The target is an ASCH domain-containing protein from bacteria.

Target sequence: MMFARQLRARVRSGEITSSIRIWRSPRVRVGGRYPLLDGCIEVTRLEEIDLSDVTEAIAREGGFETLDALMETARHGRGERVFRVDFVFAPAAPDDAISDSDG

Starting binder sequence: SYEELAAELLSLFANGKENAVEDIFFDYAEEKKSRELFRVLRQFERAIFRAYRAGASEAEVYNLAREYIDRFIYYLYLVESQ

The two are predicted to dock like this:
């Protein structure tokens, strides 16, 4: 689970703890760990929501100044389902962070 | 065309939209049900962060991303040619 480059440091610091994703199906799991910089993020919640639930305030929580900025980044795939992903940064050994990938 | 897709992915990466590159890779890998495409996707993610951890410059990371984008497109071509 990668982030827009501008957000990366703020995810690492713990300032950003949620992201809105538009996917065809879930691509992360609760308890999943995904590489970020010198550690990983660990997913704490995965919730499917309505697009109408995505507000300007939620966009700012995810590190975007506006809802339009979030949507411009989130709408690059073919997915139509909207997910809220909550997470924390964990300083983990790189190999431990990567080992949670499926096949 | 594959050339246009590669240029789009590289442009997204250059503009810091690494999540968008991952999403497009994931969409193709899911659509084609290809283990090879998923493997390239995972290799891409791991390689990018290993390079950053090792202190690679932005130019070095960009060239690495180009290599993985080209690799992904090559495997996509192979899968679609079956």

All structures and binding outcomes described here are computed predictions, and none has been measured.

## Candidate 1: E22D and I24P

After the binder mutations E22D and I24P, the predicted interface is far less stable than that of the starting design, which remains the baseline. In helix 2, binder E22 rests against target M1 and M2 and hydrogen-bonds to their backbone, while I24 only grazes target H76. The variant cannot be placed reliably on the target. Aspartate may be too short to reach that backbone, and proline may distort the helix, but the two effects cannot be separated.

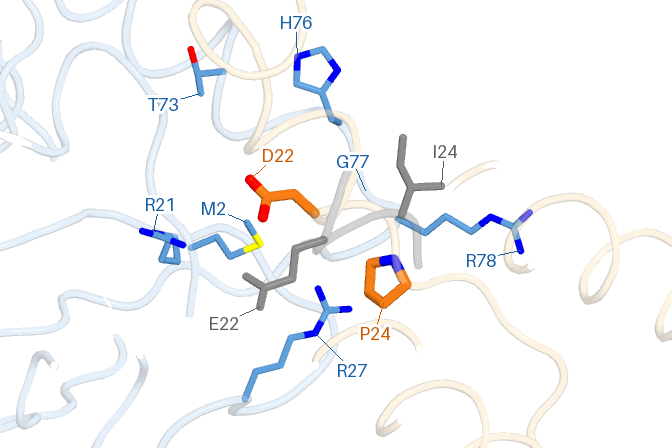
E22D and I24P overlaid on the baseline pose, with old side chains in gray, new ones in orange and target residues, including M2, R27 and H76, in blue. In every panel, a dashed line is a polar contact in that particular model; only those that persist from model to model count as bonds in the text.

## Candidate 2: E18D, F26D and D27Y

With E18D, F26D and D27Y in helix 2, interaction with the target is expected to be essentially unaffected, and the baseline stands. Binder D18 keeps the salt bridges to target R5 and R8. Binder Y27 lies against target R24 and R78 but gives up the aspartate's bridge to target R27, which pairs with the new D26 instead. Elsewhere, binder E30 and E31 lose their bridges and E8 gains one to target R78. These exchanges may roughly cancel.

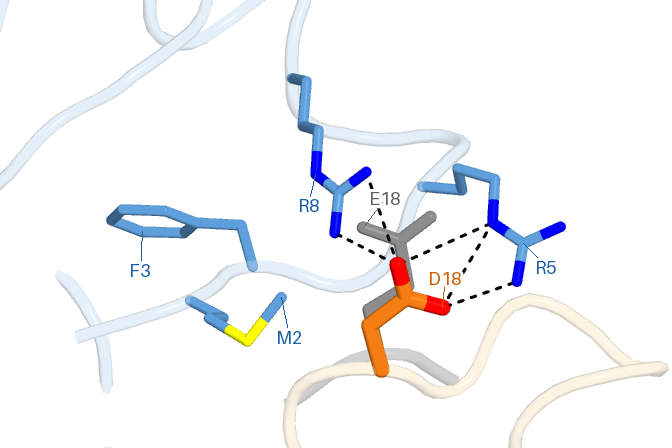
E18D with target M2, F3, R5 and R8.

## Candidate 3: F26Q

F26Q is predicted to give a better binder than the baseline and is carried forward. The glutamine in helix 2 lies against target R27, as the phenylalanine did. The new contacts arise elsewhere: binder L12 and I24 meet target H76, and Y52 hydrogen-bonds to target R5, although binder F49 leaves target L37. A flexible polar side chain may suit the charged surroundings of target R27 better than a bulky ring, letting the binder settle more closely.

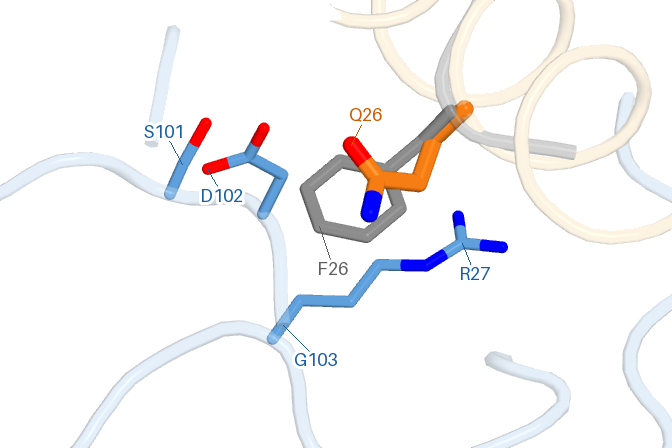
F26Q with target R27, S101, D102 and G103.

## Candidate 4: E31D

E31D is modelled as a far worse binder and is discarded. In the baseline, E31 of helix 2 forms a salt bridge with target R78, whereas the variant has no dependable bound arrangement. Aspartate keeps the charge but is one methylene shorter, so reach may matter. However, candidate 2 loses the same bridge without a net penalty, and the contacts do not explain the size of this drop.

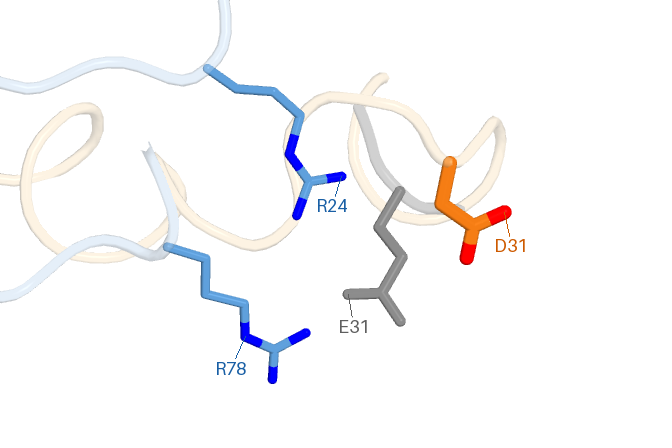
E31D overlaid on the baseline pose, with target R24 and R78.

## Candidate 5: K17E and N19D

After K17E and N19D, the computed interface is about as stable as before, and neither mutation is kept. Binder position 17, in the loop before helix 2, trades a salt bridge with target E72 for a hydrogen bond to target T73. Binder D19 stays against target F3 and also reaches A4, while the bridge from binder R53 to target D95 disappears. The pair is tolerated despite the added negative charge, perhaps because both residues still find partners.

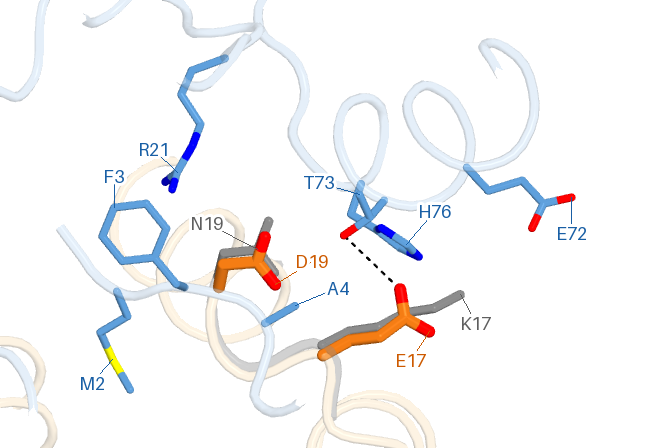
N19D and K17E with target F3, A4, E72, T73 and H76.

## Candidate 6: E30V

Under E30V, interaction with the target is predicted to be strongly disfavoured, so the baseline is unchanged. Binder E30, in helix 2, forms a salt bridge with target R27, whereas valine only brushes target R24 and S25. Binder D27 also loses its bridge to that arginine and its contact with target G77. A new bridge from binder E22 apparently fails to compensate, suggesting that it matters where the acidic residues sit around target R27.

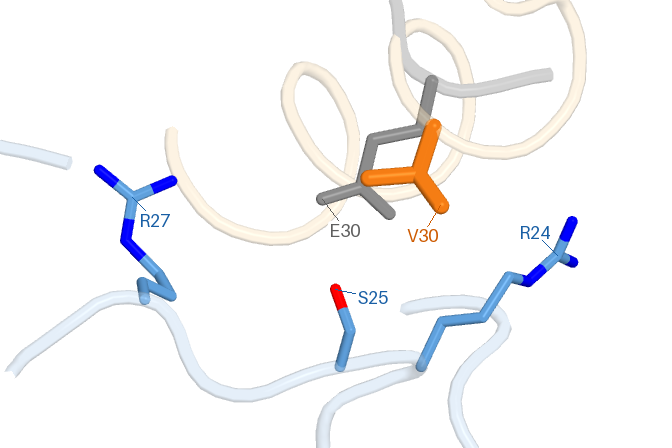
E30V with target R24, S25 and R27.

## Candidate 7: F38L, E45P and R53L

Together, F38L, E45P and R53L in helix 3 yield a better predicted binder, which becomes the baseline. Binder position 45 exchanges a hydrogen bond to target S101 for contact with target M2. Position 53 gives up a salt bridge with target D95 and settles against target L37 and D38, while binder F49 gains contact with target R8 and L36. Position 38 has no persistent partner before or after. Nonpolar contact with target M2 and L37 may be worth more than polar links to the target's C-terminal tail, although no single mutation can be credited.

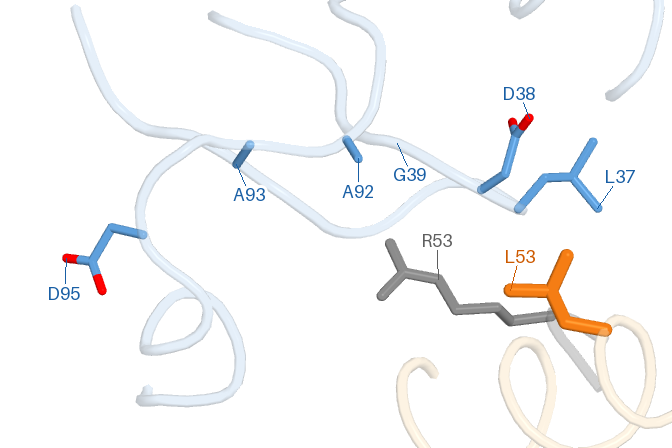
R53L with target L37, D38, G39 and D95.

## Candidate 8: P45K

P45K is computed to be a roughly neutral change and is not adopted. Lysine touches target M2 as proline does, presumably through its aliphatic stem. Binder Y52 regains a hydrogen bond to target R5, while F49 loses contact with target R8. The proline ring itself therefore seems unnecessary at this position.

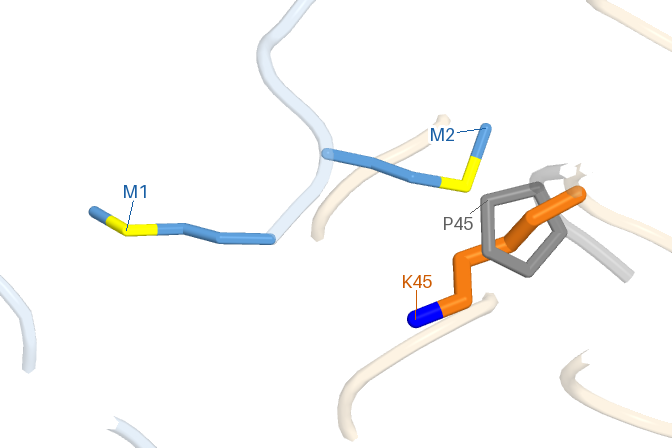
P45K with target M1 and M2.

## Candidate 9: E18P and I24A

The modelled interface after E18P and I24A is much less stable, and both mutations are dropped. Near the start of helix 2, binder E18 forms salt bridges with target R5 and R8, whereas proline retains only the contact with target M2. Binder A24 loses the isoleucine's marginal contact with target H76, the binder shifts, and its L53 leaves target L37. Losing the charge pairs is a plausible cause, but the effects of proline on the backbone and of I24A cannot be excluded.

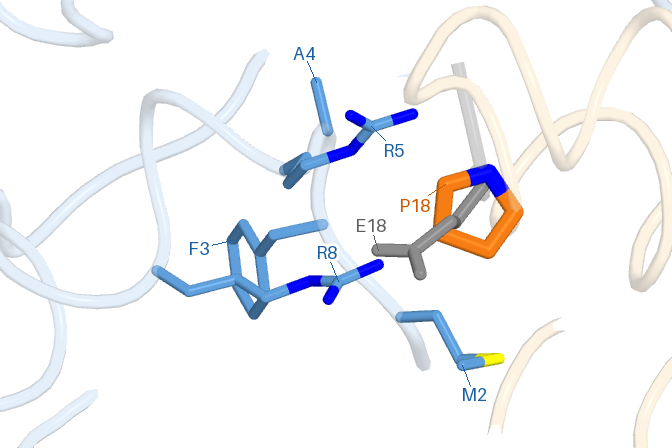
E18P with target M2, F3, A4, R5 and R8.

## Candidate 10: F49N

With F49N, interaction with the target is expected to be favoured, and this variant becomes the baseline. The phenylalanine in helix 3 touches target M2, R8, P35, L36 and L37. Asparagine keeps only L36 and L37 but adds a hydrogen bond to the L37 backbone. Binder I48 now reaches target M2 and Y52 bonds to target R5, although E22 loses its bond to target M1. An amide that satisfies an exposed loop backbone appears to suit this site better than the broader contact of a ring.

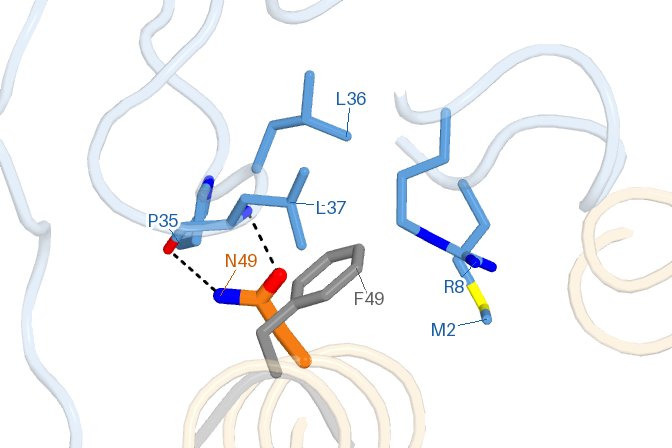
F49N with target M2, R8, P35, L36 and L37.

## Candidate 11: E30I, P45G and N49M

Combining E30I, P45G and N49M gives a far poorer predicted binder than the baseline, which is retained. Binder I30 cannot form the salt bridge to target R27, and G45 no longer reaches target M2. Binder M49 lies against target R8, abandoning L36, L37 and the backbone hydrogen bond. Each mutation removes an interaction, so their shares are unknown, though E30V suggests that a branched hydrophobic residue at position 30 could be costly by itself.

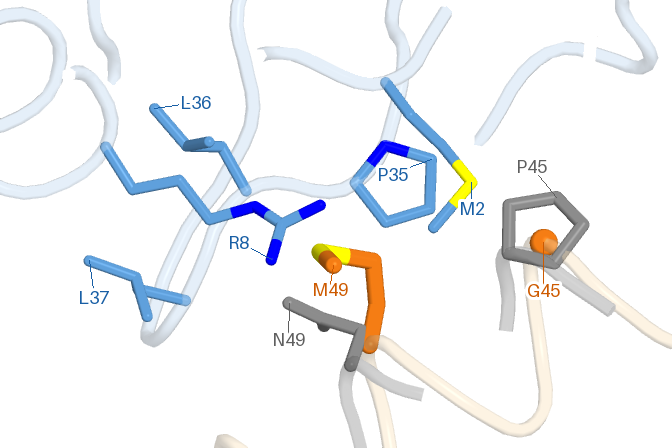
N49M and P45G with target M2, R8, L36 and L37.

## Candidate 12: D23N

D23N is predicted to be close to neutral, and the baseline keeps D23. This helix 2 aspartate hydrogen-bonds to target W23 and forms a salt bridge with target R27, while asparagine bonds to the backbone of target H76 instead. The charge seems dispensable here, possibly because the amide finds a new partner and other binder acids still engage the arginine.

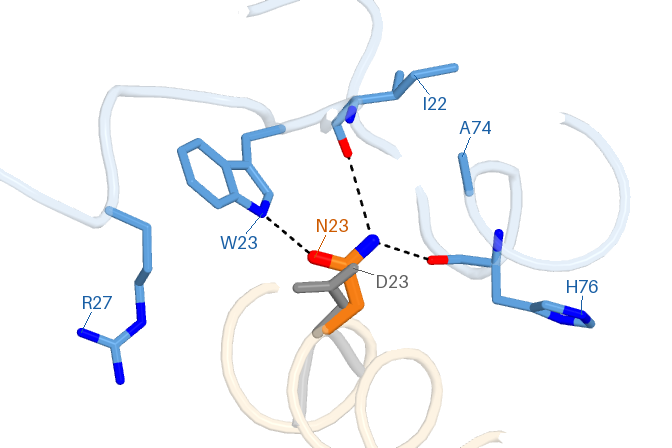
D23N with target W23, R27 and H76.

## Candidate 13: Y52V

Following Y52V, the modelled interface is about as stable as before, and the mutation is not kept. The tyrosine in helix 3 hydrogen-bonds to target R5 and leans on target R8. Valine preserves only the latter contact, suggesting that neither the aromatic ring nor its hydrogen bond contributes much in this baseline.

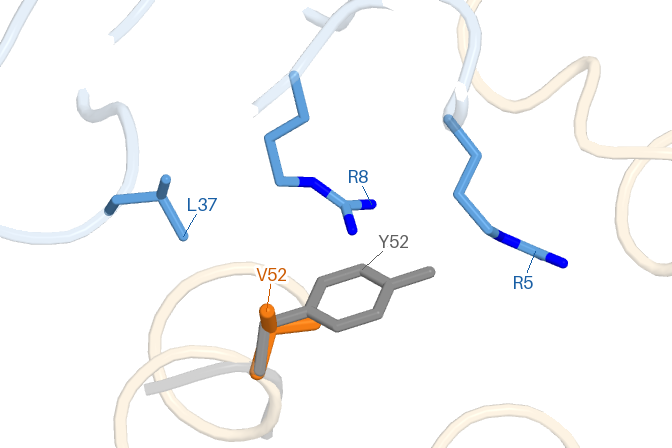
Y52V with target R5, R8 and L37.

## Candidate 14: E18G

Under E18G, binding is expected to be disfavoured, and the baseline stays. Glycine removes the salt bridges to target R5 and R8 and leaves only a faint contact with target M2. Target R5 gains a backbone hydrogen bond from binder A14 and a bridge with binder E58, but loses its bond to binder Y52. Together with the tolerated aspartate in candidate 2 and the proline in candidate 9, this points to a preference for negative charge at position 18, though glycine may also loosen the helix.

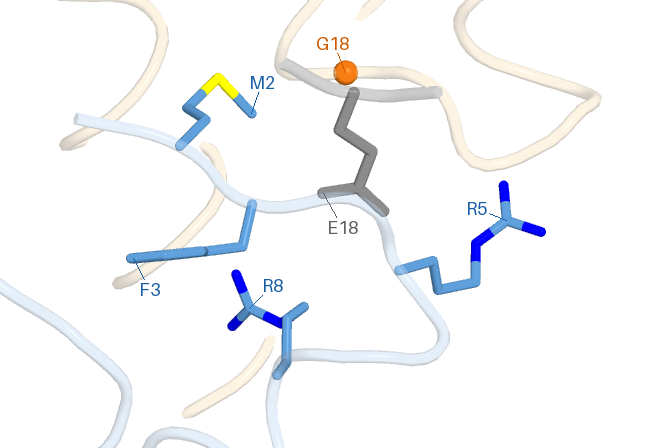
E18G with target M2, F3, R5 and R8.

## Candidate 15: R42H

R42H leaves predicted binding on par with the baseline and is not carried forward. Neither arginine nor histidine at this helix 3 position makes a lasting contact with the target. The neutral result is consistent with a site outside the working interface.

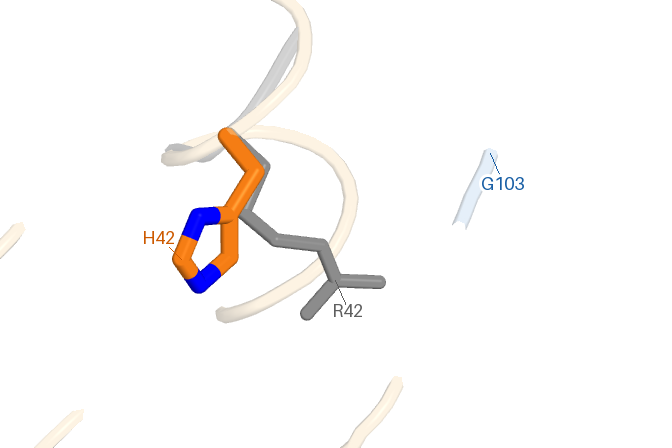
R42H with target G103.

## Candidate 16: G16L and N19L

The variant with G16L and N19L is computed to be a much worse binder and is set aside. In the baseline, the backbone of binder G16 hydrogen-bonds to the backbone of target R5, and N19 sits against target F3. No trustworthy placement emerges for the variant. Glycine permits loop conformations that leucine adopts poorly, and asparagine often stabilises the start of a helix, so either mutation could disturb this part of the binder.

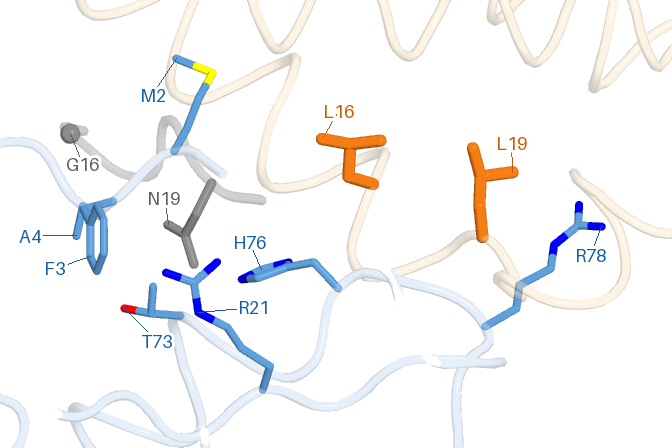
N19L and G16L overlaid on the baseline pose, with target F3, A4, T73 and H76.

## Candidate 17: E22I

After E22I, the predicted interface is less stable, so E22 is retained. The glutamate contacts target M1 and M2 and accepts a hydrogen bond from the M2 backbone. Isoleucine still touches target M2 but loses M1 and the bond. The target's N-terminus seems to favour a long side chain with a hydrogen-bond acceptor, which would also fit the result with the shorter aspartate in candidate 1.

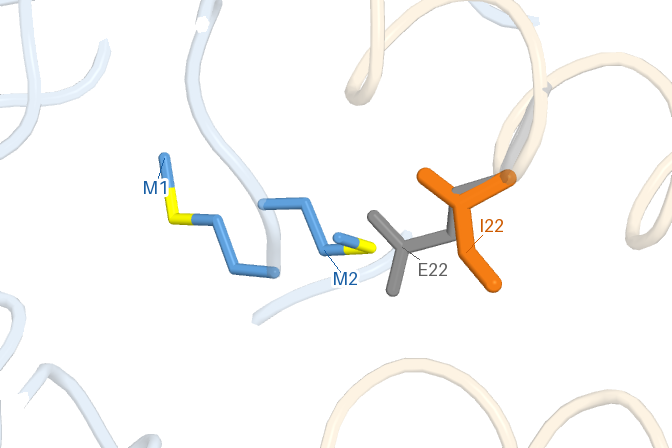
E22I with target M1 and M2.

## Candidate 18: K17L and L53A

With K17L and L53A, interaction with the target is predicted to be favoured, and both enter the baseline. Binder K17 only skims target E72, T73 and H76, whereas leucine sits against T73 and H76. Nearby, binder A14, N19 and E22 gain hydrogen bonds to target R5, T73 and M1, respectively, although L12 loses target H76. Binder A53 keeps the contacts with target L37 and D38 despite its smaller size. A better-seated loop is a plausible explanation, but neither mutation is tested alone.

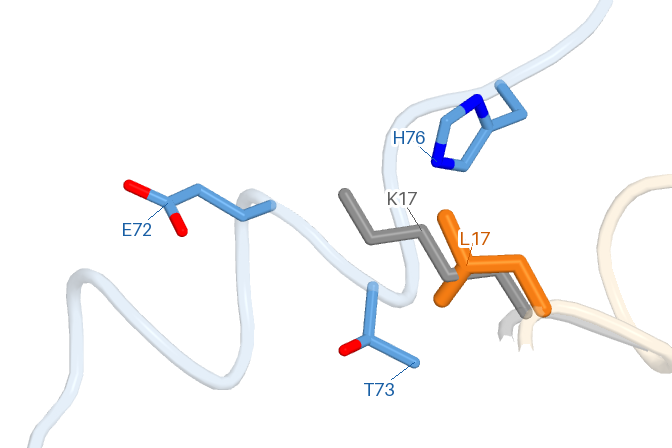
K17L with target E72, T73 and H76.

## Candidate 19: N19V

N19V is modelled as a far worse binder and is not adopted. Binder N19 rests on target F3 and hydrogen-bonds to the backbone of target T73. Valine touches target M2, F3 and A4 but cannot make that bond, and the hydrogen bonds from binder A14 to target R5 and from Y52 to target R8 also vanish. Since the candidate carrying D19 is tolerated and the one carrying L19 is not, a small polar side chain seems to matter more here than added nonpolar contact.

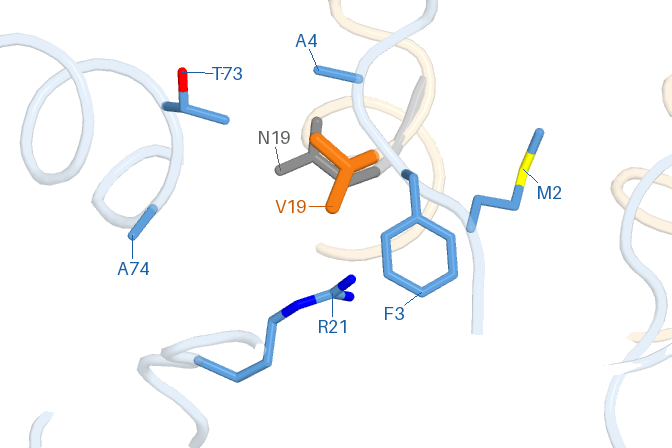
N19V with target M2, F3, A4 and T73.

## Final design

The best design overall is candidate 18, which is predicted to bind far better than the starting design and has a confidently modelled interface. Relative to the start, it carries K17L, F26Q, F38L, E45P, F49N and R53A, the last by way of leucine.

Final binder sequence: SYEELAAELLSLFANGLENAVEDIFQDYAEEKKSRELLRVLRQFPRAINRAYAAGASEAEVYNLAREYIDRFIYYLYLVESQ

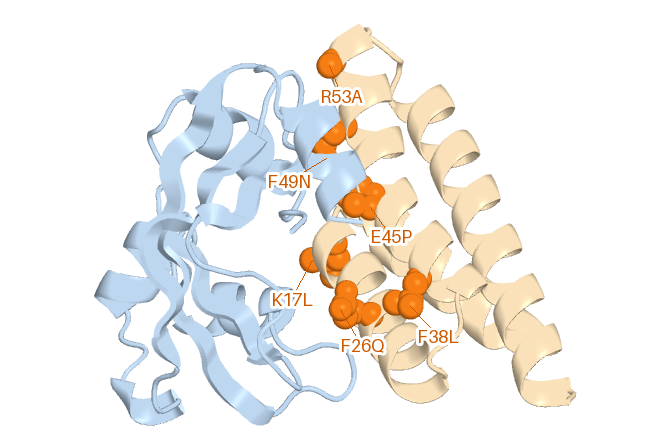
The whole final complex, with the target in pale blue, the binder in pale orange and the side chains that differ from the start as orange spheres.

## What the predictions favour

At the target's N-terminal segment, the predictions favour an acidic residue at binder position 18 to pair with target R5 and R8, and a glutamate at 22 to reach the backbone of target M1 and M2. They also favour a small polar residue at 19, next to target F3 and T73. The preceding binder loop does best with G16 bonded to the backbone of target R5 and L17 against target T73 and H76, although both positions are varied only alongside other mutations.

Further along helix 2, the predictions favour acidic residues facing target R27 and R78, especially binder E30, with glutamine preferred to phenylalanine at 26. Binder E31 is better left unshortened, even though it has no steady contact in the final complex. On helix 3, they favour an asparagine at 49 that bonds to the backbone of the target's P35–L37 loop, and nonpolar contact with target M2 from binder positions 44, 45 and 48. Alanine suffices at 53, and positions 23, 42, 45 and 52 each accept at least one alternative.

The changes to avoid are those that remove the charge at binder positions 18 or 30, or put hydrophobic side chains at 19 or 22. Both candidates with a proline in helix 2 also have much weaker predicted binding, though each carries a second mutation. Wherever the target offers backbone for hydrogen bonding, the predictions generally favour a polar partner of suitable length over a larger nonpolar surface.